# An Acid in Basic Company: Questions on a MADF Domain Surface

The most distinctive residue at this site is a lone aspartate on a helix, with lysines and arginines for company. It belongs to a MADF domain-containing protein from *Liparis tanakae*, and the binder is an antibody Fv, with chains VH and VL. Structures and outcomes alike are computed, not measured, so experiments could show different binding effects.

Target: MNAIEELLSEEVRRYEHLYNPSMAGYKDAQMASNSWREISSNVVLAVDLCLKMWRKLRDKYVREKKAILLPFVIAFLVGRTCI

Starting design: VH: QVQLVQSGAEVKKPGSSVKVSCKASGYTFSGYSIHWVRQAPGQGLEWIGYIITLDDDPEYNQKFKDKATITADESTNTAYMELSSLRSEDTAVYYCARSDDALDYWGQGTLVTVSS VL: DIQMTQSPSTLSASVGDRVTITCSASSSVYYLHWYQQKPGKAPKLLIYTVSNLYSGVPARFSGSGSGTEFTLTISSLQPDDFATYYCHQSDDDPETFGQGTKVEVK

Here is the predicted structure of the unmutated complex.
Amino acid sequence: MNAIEELLSEEVRRYEHLYNPSMAGYKDAQMASNSWREISSNVVLAVDLCLKMWRKLRDKYVREKKAILLPFVIAFLVGRTCI
Amino acid sequence: QVQLVQSGAEVKKPGSSVKVSCKASGYTFSGYSIHWVRQAPGQGLEWIGYIITLDDDPEYNQKFKDKATITADESTNTAYMELSSLRSEDTAVYYCARSDDALDYWGQGTLVTVSS
Amino acid sequence: DIQMTQSPSTLSASVGDRVTITCSASSSVYYLHWYQQKPGKAPKLLIYTVSNLYSGVPARFSGSGSGTEFTLTISSLQPDDFATYYCHQSDDDPETFGQGTKVEVK
Repeated sequence: MNAIEELLSEEVRRYEHLYNPSMAGYKDAQMASNSWREISSNVVLAVDLCLKMWRKLRDKYVREKKAILLPFVIAFLVGRTCI
Repeated sequence: QVQLVQSGAEVKKPGSSVKVSCKASGYTFSGYSIHWVRQAPGQGLEWIGYIITLDDDPEYNQKFKDKATITADESTNTAYMELSSLRSEDTAVYYCARSDDALDYWGQGTLVTVSS
Repeated sequence: DIQMTQSPSTLSASVGDRVTITCSASSSVYYLHWYQQKPGKAPKLLIYTVSNLYSGVPARFSGSGSGTEFTLTISSLQPDDFATYYCHQSDDDPETFGQGTKVEVK
């Protein structure tokens, strides 16, 4: 991962409801939208660019890890602290 | 002050190619993606693809994967779209647009007419 | 692919009318946007992410909905509002637009 991808991954980690099904607000569109605007502000990139980069990064690791479930790819990207 | 200025109208013969430019100003080019959208005469909007300008990393609607090539040049703040193997069905206005939450600034459009 | 279907395709209205345009998605979307387009001009962003009014857009425009059903409402139609309106989803590639709704003078 390059430096911007690392920064983006660190920011996504702060908003666990974006990826953890057990969190309050998981799949809540308004909470997700608010969090992406916060991430956009912190990394100084447009919201759509942040979303597109995150989706591409996630999909790249799904392809490279072959048959790895999406939750494992997300945990790798945000740095595992929950097992 | 955000502005996207596209290259002028083109008249092309079938089988040829065209390259449309989209020059951005008034904002940090590498901070936003650029999308391409077309509109055939009397028809709706059709999404072609986008480019992550920071990485020069395009993605395409599968329908246009063998038709369009999207590039960007950070040194000139310009995005490009090349259309190859032109057919009369490719006659349309082609727009570039900057994306933030949504497509907030659009170029003026470039009419590409393909006729014999 | 997520199909976006607008209703109605054409709407005849008078100045002062309340106008409602609907957009149905073939699967659930979160990032739903609305644009206005006048003949010979590029589209203009009105509403982003369902209900957020874009800067400089008059307050008579509003958006609502969730899941697969979304609406754009013009509370009191003005002469400047006769145009074609498009919904747009950016949840999934390819991004898709509705077919458009033309609002015209009654």

Residues are counted sequentially along each chain. The aspartate is target Asp48; its basic neighbors include Arg37, Lys52, Arg55 and Lys56, while Leu45, Ala46 and Leu49 offer apolar surface. The starting design is the first reference. Each candidate edits the current reference and replaces it only if predicted to bind better.

## The first heavy-chain loop, facing Ala46

VH Gly31 has no side chain, but its backbone hydrogen-bonds to the backbone of target Ala46. True or false: with glycine 31 to serine, the binder is no longer predicted to bind the target as well as the reference.

False; it is predicted to bind about equally well, and the reference stays. Ser31 keeps the backbone bond, adds a side-chain hydrogen bond to the backbone of Val44 and rests against Leu45. Perhaps these gains are offset by the water the polar side chain gives up.

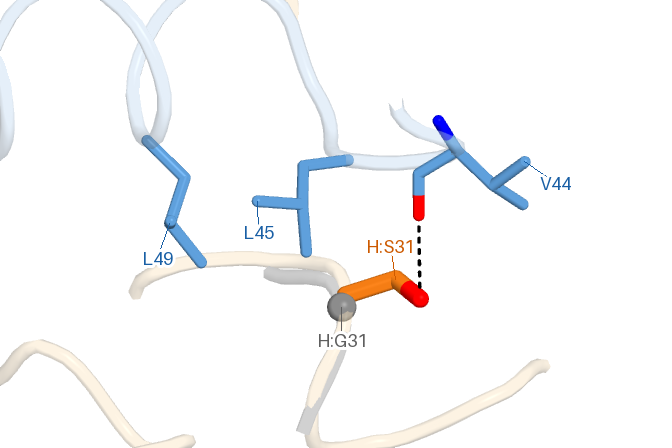
Close-up of VH glycine 31 to serine, old side chain gray, new one orange and target residues Val44, Leu45 and Leu49 blue. Each close-up shows one of several predicted models, with close polar atoms joined by dashes; the text counts only contacts that most of the models share.

The next candidate pairs glycine 31 to isoleucine with histidine 35 to tyrosine, both in VH. Gly31 makes the backbone bond to Ala46, and His35 hydrogen-bonds to Asp48. Does this pair reduce predicted binding to the target?

Yes, it reduces it by a large margin, and the reference stays. The model yields no reliable placement for this variant, so there are no new contacts to explain the drop, and the two edits can't be told apart here.

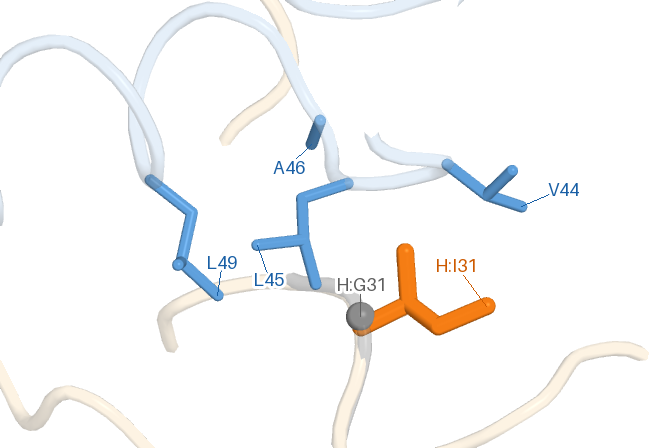
Close-up of VH glycine 31 to isoleucine, laid onto the earlier design's pose, with target residues Val44, Leu45, Ala46 and Leu49.

## Asp48 and Lys56, two opposite charges

VH Asp56 has no steady contact with the target, while VH Ser99 hydrogen-bonds to Asp48 and lies against it. What are aspartate 56 to glycine and serine 99 to alanine, made together, likely to do to binding?

Likely enhance it: this candidate is predicted to bind better and becomes the reference. Gly56 still touches nothing steadily. Ala99 gives up the hydrogen bond but stays against Asp48, and VH Leu54 now reaches Leu45. That added apolar contact may help, but the contacts don't show which edit matters.

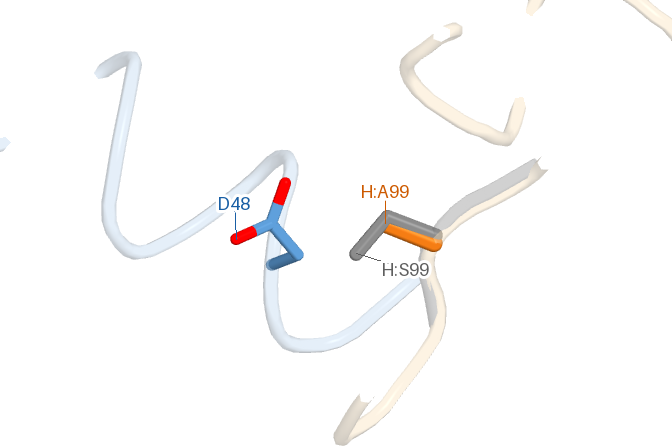
Close-up of VH serine 99 to alanine, with target residue Asp48.

VH Asp57 forms a salt bridge with Lys56, packs against it and hydrogen-bonds to it through its own backbone; VH Pro58 also makes a backbone hydrogen bond to Lys56. Are aspartate 57 to alanine and proline 58 to leucine together a neutral change as far as predicted binding goes?

No, they are detrimental: predicted binding is worse, and the reference stays. Ala57 only lies against Lys56, Leu58 keeps its backbone bond, and VH Glu59 loses its packing there. Losing a negative charge opposite a lysine is a plausible cause, though leucine 58 was never tested alone.

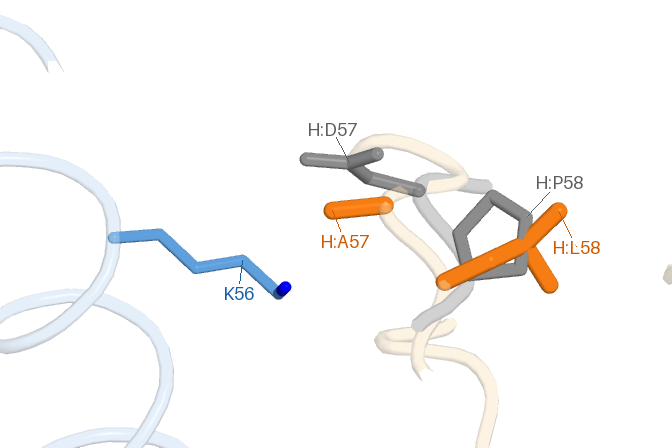
Close-up of VH aspartate 57 to alanine and proline 58 to leucine, with target residue Lys56.

## The first two heavy-chain loops over Leu45 and Leu49

Glycine 31 to serine returns, now on the updated reference, where Gly31 still holds Ala46 backbone to backbone. Could I trouble you to assess whether it turns this binder into a better or a worse one?

Neither; predicted binding stays comparable, and the reference is kept. Ser31 again bonds to the Val44 backbone, touches Leu45 and retains the Ala46 bond. As before, the cost of removing water from a polar group may cancel the gain.

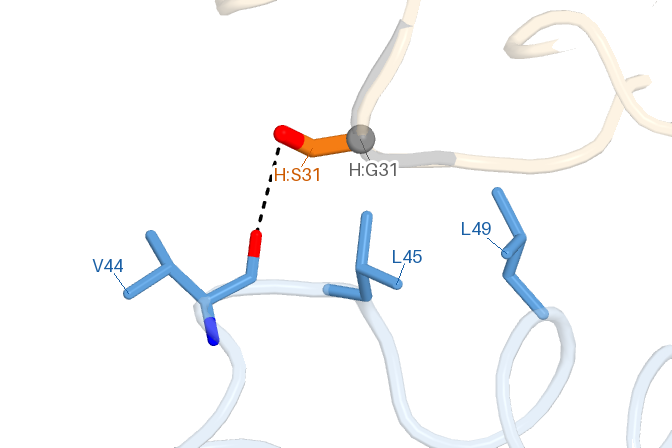
Close-up of VH glycine 31 to serine on the updated reference, with target residues Val44, Leu45 and Leu49.

VH Ile52 nestles against Leu49, Lys52, Met53 and Lys56. VH Asp100 hydrogen-bonds through its side chain to the backbone of Val47, and backbone to backbone with Asp48. True or false: with isoleucine 52 to phenylalanine and aspartate 100 to threonine, the binder is no longer predicted to bind as well as the reference.

True, it is predicted to bind far less well, so the reference stays. Phe52 meets Leu45, Leu49 and Met53 but leaves both lysines; Thr100 keeps only the backbone bond. VH Ser33 gains contact with Leu49, yet Tyr50 leaves Lys56, Leu54 leaves Leu45, and Asp57 loses its backbone bond to Lys56. The larger ring may disturb its neighbors, but the pair can't be separated.

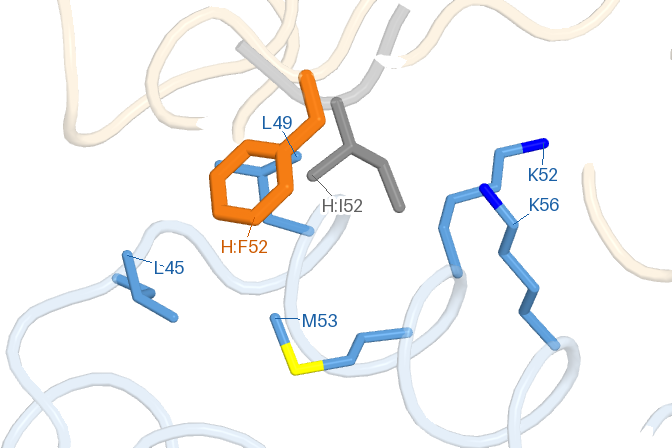
Close-up of VH isoleucine 52 to phenylalanine, with target residues Leu45, Leu49, Lys52, Met53 and Lys56.

Back at VH Gly31, whose one contact is the backbone bond to Ala46: does glycine 31 to leucine reduce predicted binding to the target?

Yes, it reduces it, and the reference stays. The backbone bond survives, but the leucine side chain finds no steady contact of its own, and VH Leu54 loses Leu45. A bulky apolar group without an apolar partner probably costs more than it gives.

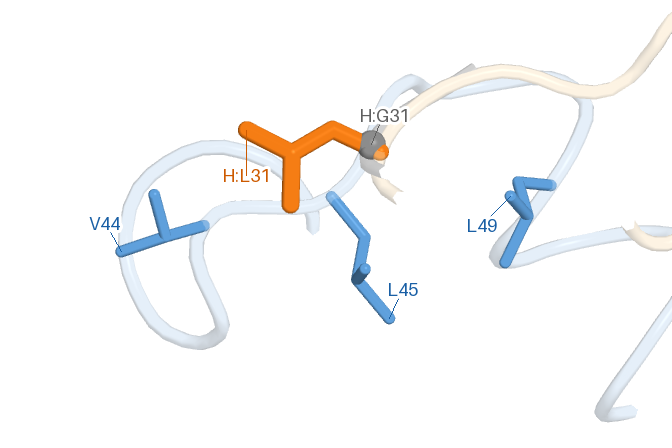
Close-up of VH glycine 31 to leucine, with target residues Val44, Leu45 and Leu49.

VH Tyr32 lies against Ala46, and VH Thr53 makes only slight contact with Leu49. What are tyrosine 32 to histidine and threonine 53 to glycine likely to do to binding?

Likely diminish it: the candidate is predicted to be worse, and the reference stays. His32 still meets Ala46, while Gly53 touches nothing steadily. Nearby, Ile52 loses Lys52 and Met53, and Leu54 loses Leu45. Glycine's added flexibility may loosen this loop, though the histidine could also contribute.

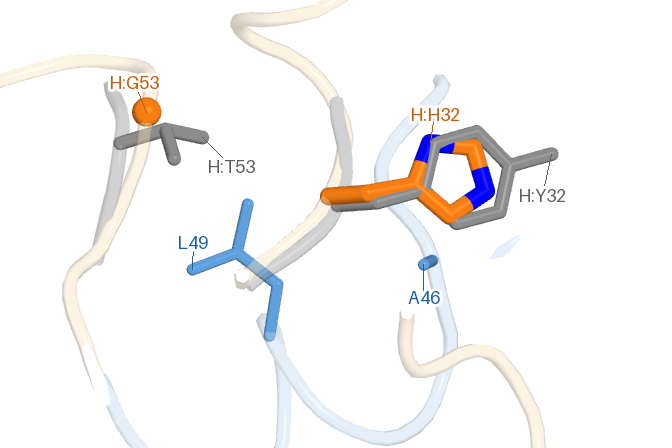
Close-up of VH tyrosine 32 to histidine and threonine 53 to glycine, with target residues Ala46 and Leu49.

The next candidate spans both chains. VH Ile52 covers Leu49, Lys52, Met53 and Lys56; VL Asp93 forms a salt bridge with Lys52. Are VH isoleucine 52 to leucine and VL aspartate 93 to lysine together a neutral change as far as predicted binding goes?

No, they are detrimental, with worse predicted binding, and the reference stays. Leu52 drops Met53 but keeps the other three, and Lys93 has no steady contact. VH Asp55 gains a salt bridge with Lys56, while Tyr50 loses its packing there and Asp57 both its packing and its backbone bond. Placing a positive charge near basic residues is a likely handicap, but the blame may be shared.

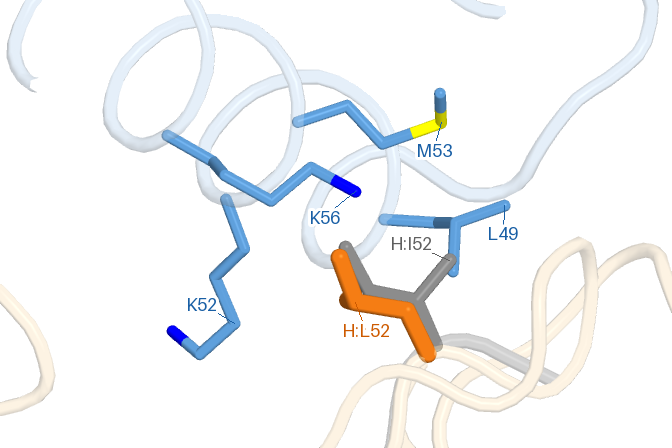
Close-up of VH isoleucine 52 to leucine, with target residues Leu49, Lys52, Met53 and Lys56.

## Heavy-chain residues around Asp48

VH Ser30 only grazes Leu45 and Leu49, and VH Ala99 lies against Asp48. Could I trouble you to assess whether serine 30 to leucine and alanine 99 to serine turn this binder into a better or a worse one?

A worse binder, by prediction, so the reference stays. Leu30 still only grazes the two leucines, and Ser99 regains a hydrogen bond to Asp48 while keeping its packing. The contacts don't explain the loss; they show only that this extra bond isn't enough to bring a gain.

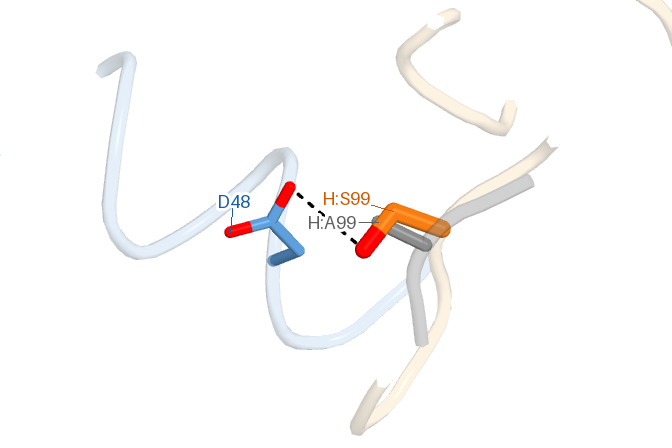
Close-up of VH alanine 99 to serine, with target residue Asp48.

VH Gly31 bonds backbone to backbone with Ala46, and VH Ser33 hydrogen-bonds to Asp48. True or false: with glycine 31 to serine and serine 33 to threonine, the binder is no longer predicted to bind the target as well as the reference.

False; it is predicted to bind better, and it becomes the reference. Ser31 keeps its backbone bond and touches Leu45. Thr33 keeps Asp48 and adds packing against Leu49, while VL Asp93 loses its salt bridge with Lys52. Since serine 31 alone was neutral on the same reference, threonine's extra methyl is the likelier source, unless the two work only as a pair.

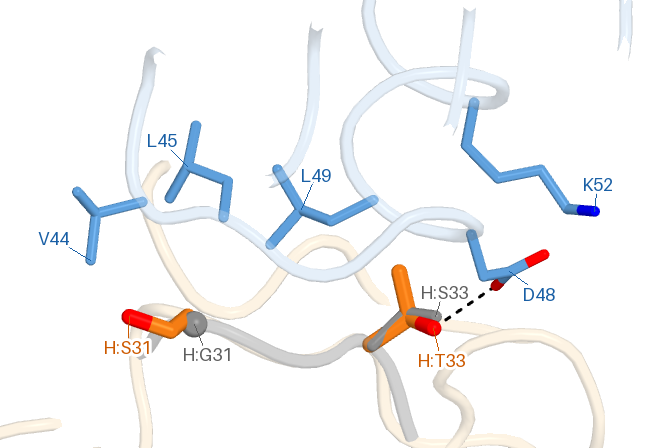
Close-up of VH glycine 31 to serine and serine 33 to threonine, with target residues Val44, Leu45, Asp48, Leu49 and Lys52.

VH Leu103 has no steady contact with the target. Does leucine 103 to phenylalanine reduce predicted binding?

No, predicted binding holds at about the same level, and the reference stays. Phe103 makes no steady contact either, though VH Ser31 loses Leu45. A swap between apolar residues away from the target would be expected to matter little.

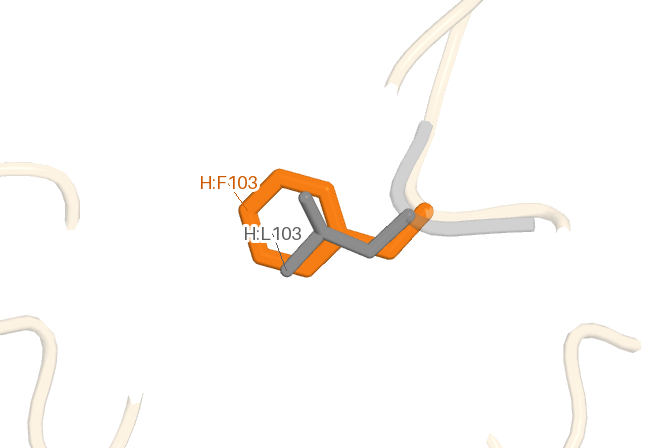
Close-up of VH leucine 103 to phenylalanine, with no target residue close enough to be drawn.

VH His35 hydrogen-bonds to Asp48. What's histidine 35 to tryptophan likely to do to binding?

Likely diminish it: predicted binding is worse, and the reference stays. Trp35 keeps the bond and adds packing against Asp48 and Lys52, and VL Asp93 gains a salt bridge with Arg55. But around Lys56, VH Tyr50 and Glu59 lose their packing and Pro58 its backbone bond. Tryptophan's bulk probably disturbs more than it adds.

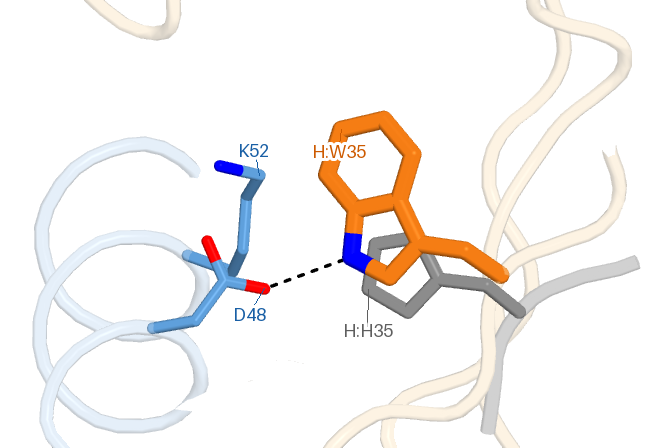
Close-up of VH histidine 35 to tryptophan, with target residues Asp48 and Lys52.

VH Thr33 hydrogen-bonds to Asp48 and packs against Leu49; VH Ala99 lies against Asp48. Are threonine 33 to serine and alanine 99 to serine together a neutral change as far as predicted binding goes?

No, they are detrimental: predicted binding is worse, and the reference stays. Ser33 keeps Asp48 but loses Leu49, while Ser99 adds a bond to Asp48. VH Leu54 gains Met53 and VL Asp93 regains Lys52, but VH Pro58 loses its backbone bond to Lys56. The missing methyl at 33 is a plausible cause, though serine 99 may share it.

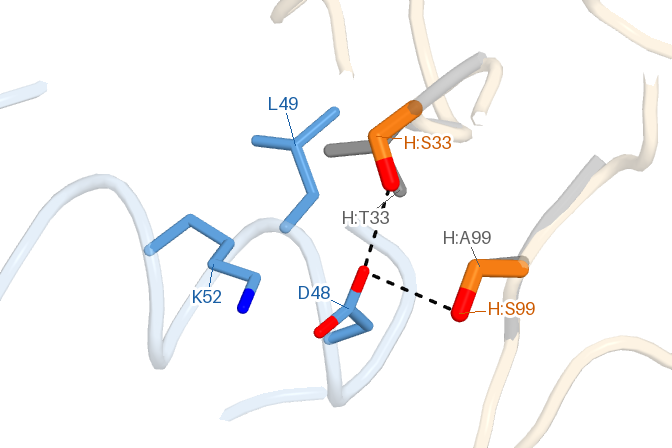
Close-up of VH threonine 33 to serine and alanine 99 to serine, with target residues Asp48, Leu49 and Lys52.

## The first light-chain loop, beside Ala29

VL Tyr30 lies against Ala29, Gln30 and Ser33. Could I trouble you to assess whether tyrosine 30 to isoleucine turns this binder into a better or a worse one?

A better binder, by prediction, and the new reference. Ile30 rests on Lys27 and Ala29, and neighboring VL Tyr31 now packs against Ala32 and Trp36 and hydrogen-bonds to Trp36. The smaller apolar side chain probably suits Ala29 while letting Tyr31 engage more fully.

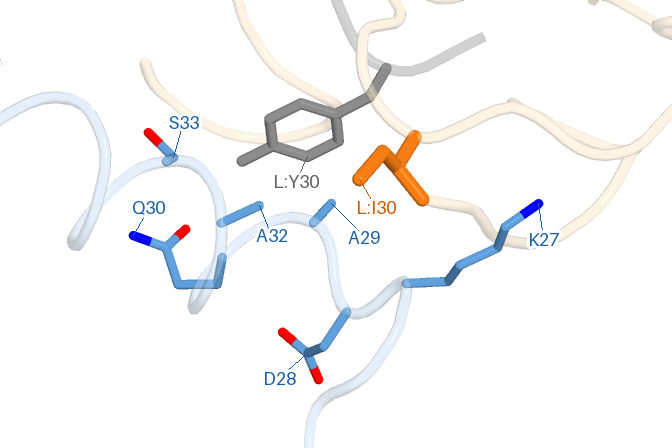
Close-up of VL tyrosine 30 to isoleucine, with target residues Lys27, Asp28, Ala29, Gln30, Ala32 and Ser33.

## Heavy chain again, from Leu45 to Arg37

VH Ser31 touches Leu45 and bonds backbone to backbone with Ala46; VH Asp101 forms a salt bridge with Arg37 and packs against Val47. True or false: with serine 31 to glycine and aspartate 101 to serine, the binder is no longer predicted to bind the target as well as the reference.

False; it is predicted to bind about as well, and the reference stays. Gly31 keeps the backbone bond, while Ser101 loses Arg37 and only brushes Val47. The salt bridge may be worth little once the cost of shedding water is paid, though two opposing effects could also cancel.

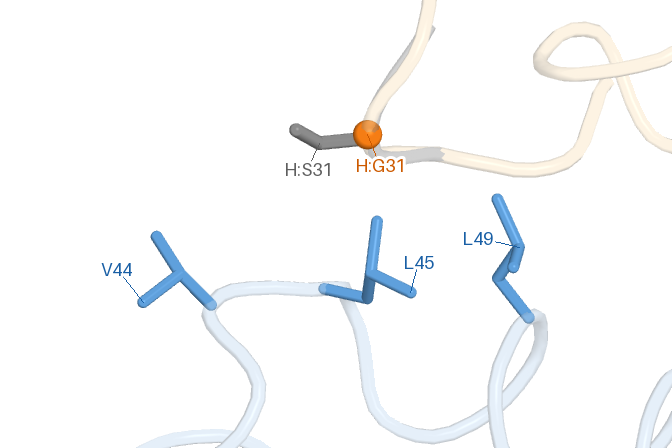
Close-up of VH serine 31 to glycine, with target residues Val44, Leu45 and Leu49.

The overall best is therefore the candidate with VL isoleucine 30. It also carries VH Ser31, Thr33, Gly56 and Ala99, and is predicted to bind far better than the starting design.

Final design: VH: QVQLVQSGAEVKKPGSSVKVSCKASGYTFSSYTIHWVRQAPGQGLEWIGYIITLDGDPEYNQKFKDKATITADESTNTAYMELSSLRSEDTAVYYCARADDALDYWGQGTLVTVSS VL: DIQMTQSPSTLSASVGDRVTITCSASSSVIYLHWYQQKPGKAPKLLIYTVSNLYSGVPARFSGSGSGTEFTLTISSLQPDDFATYYCHQSDDDPETFGQGTKVEVK

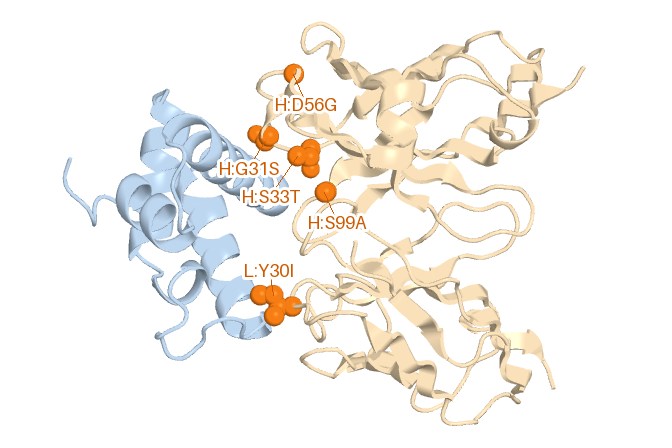
The whole final complex, target pale blue and binder pale orange, with the side chains that differ from the start as orange spheres.

## What this target wants from a binder

Around Asp48, the predictions favor a small side chain that can both hydrogen-bond and offer a methyl: threonine at VH 33. They favor keeping histidine at VH 35, where tryptophan does worse. At VH 99, alanine appears in the better designs and serine in the weaker ones, but always alongside another edit, so that preference is tentative.

Against Lys56, they favor acidic side chains, with Asp57 and Glu59 both forming salt bridges in the final model; removing Asp57 coincides with a loss, and Glu59 was never varied. VL Glu95 pairs with Lys52, also untested. A lysine at VL 93 looks unwise, although losing Asp93's salt bridge did not prevent a gain.

Over Leu49 and its neighbors, isoleucine at VH 52 is favored over the leucine and phenylalanine tried, each in a pair. At VH 31, glycine and serine serve equally well and leucine does worse. On the light chain, a compact apolar residue at 30 beside Ala29, with Tyr31 reaching Trp36, is the clearest single improvement. Above all, the predictions warn against bulk that unsettles neighboring contacts, and against assuming that every added hydrogen bond or salt bridge pays.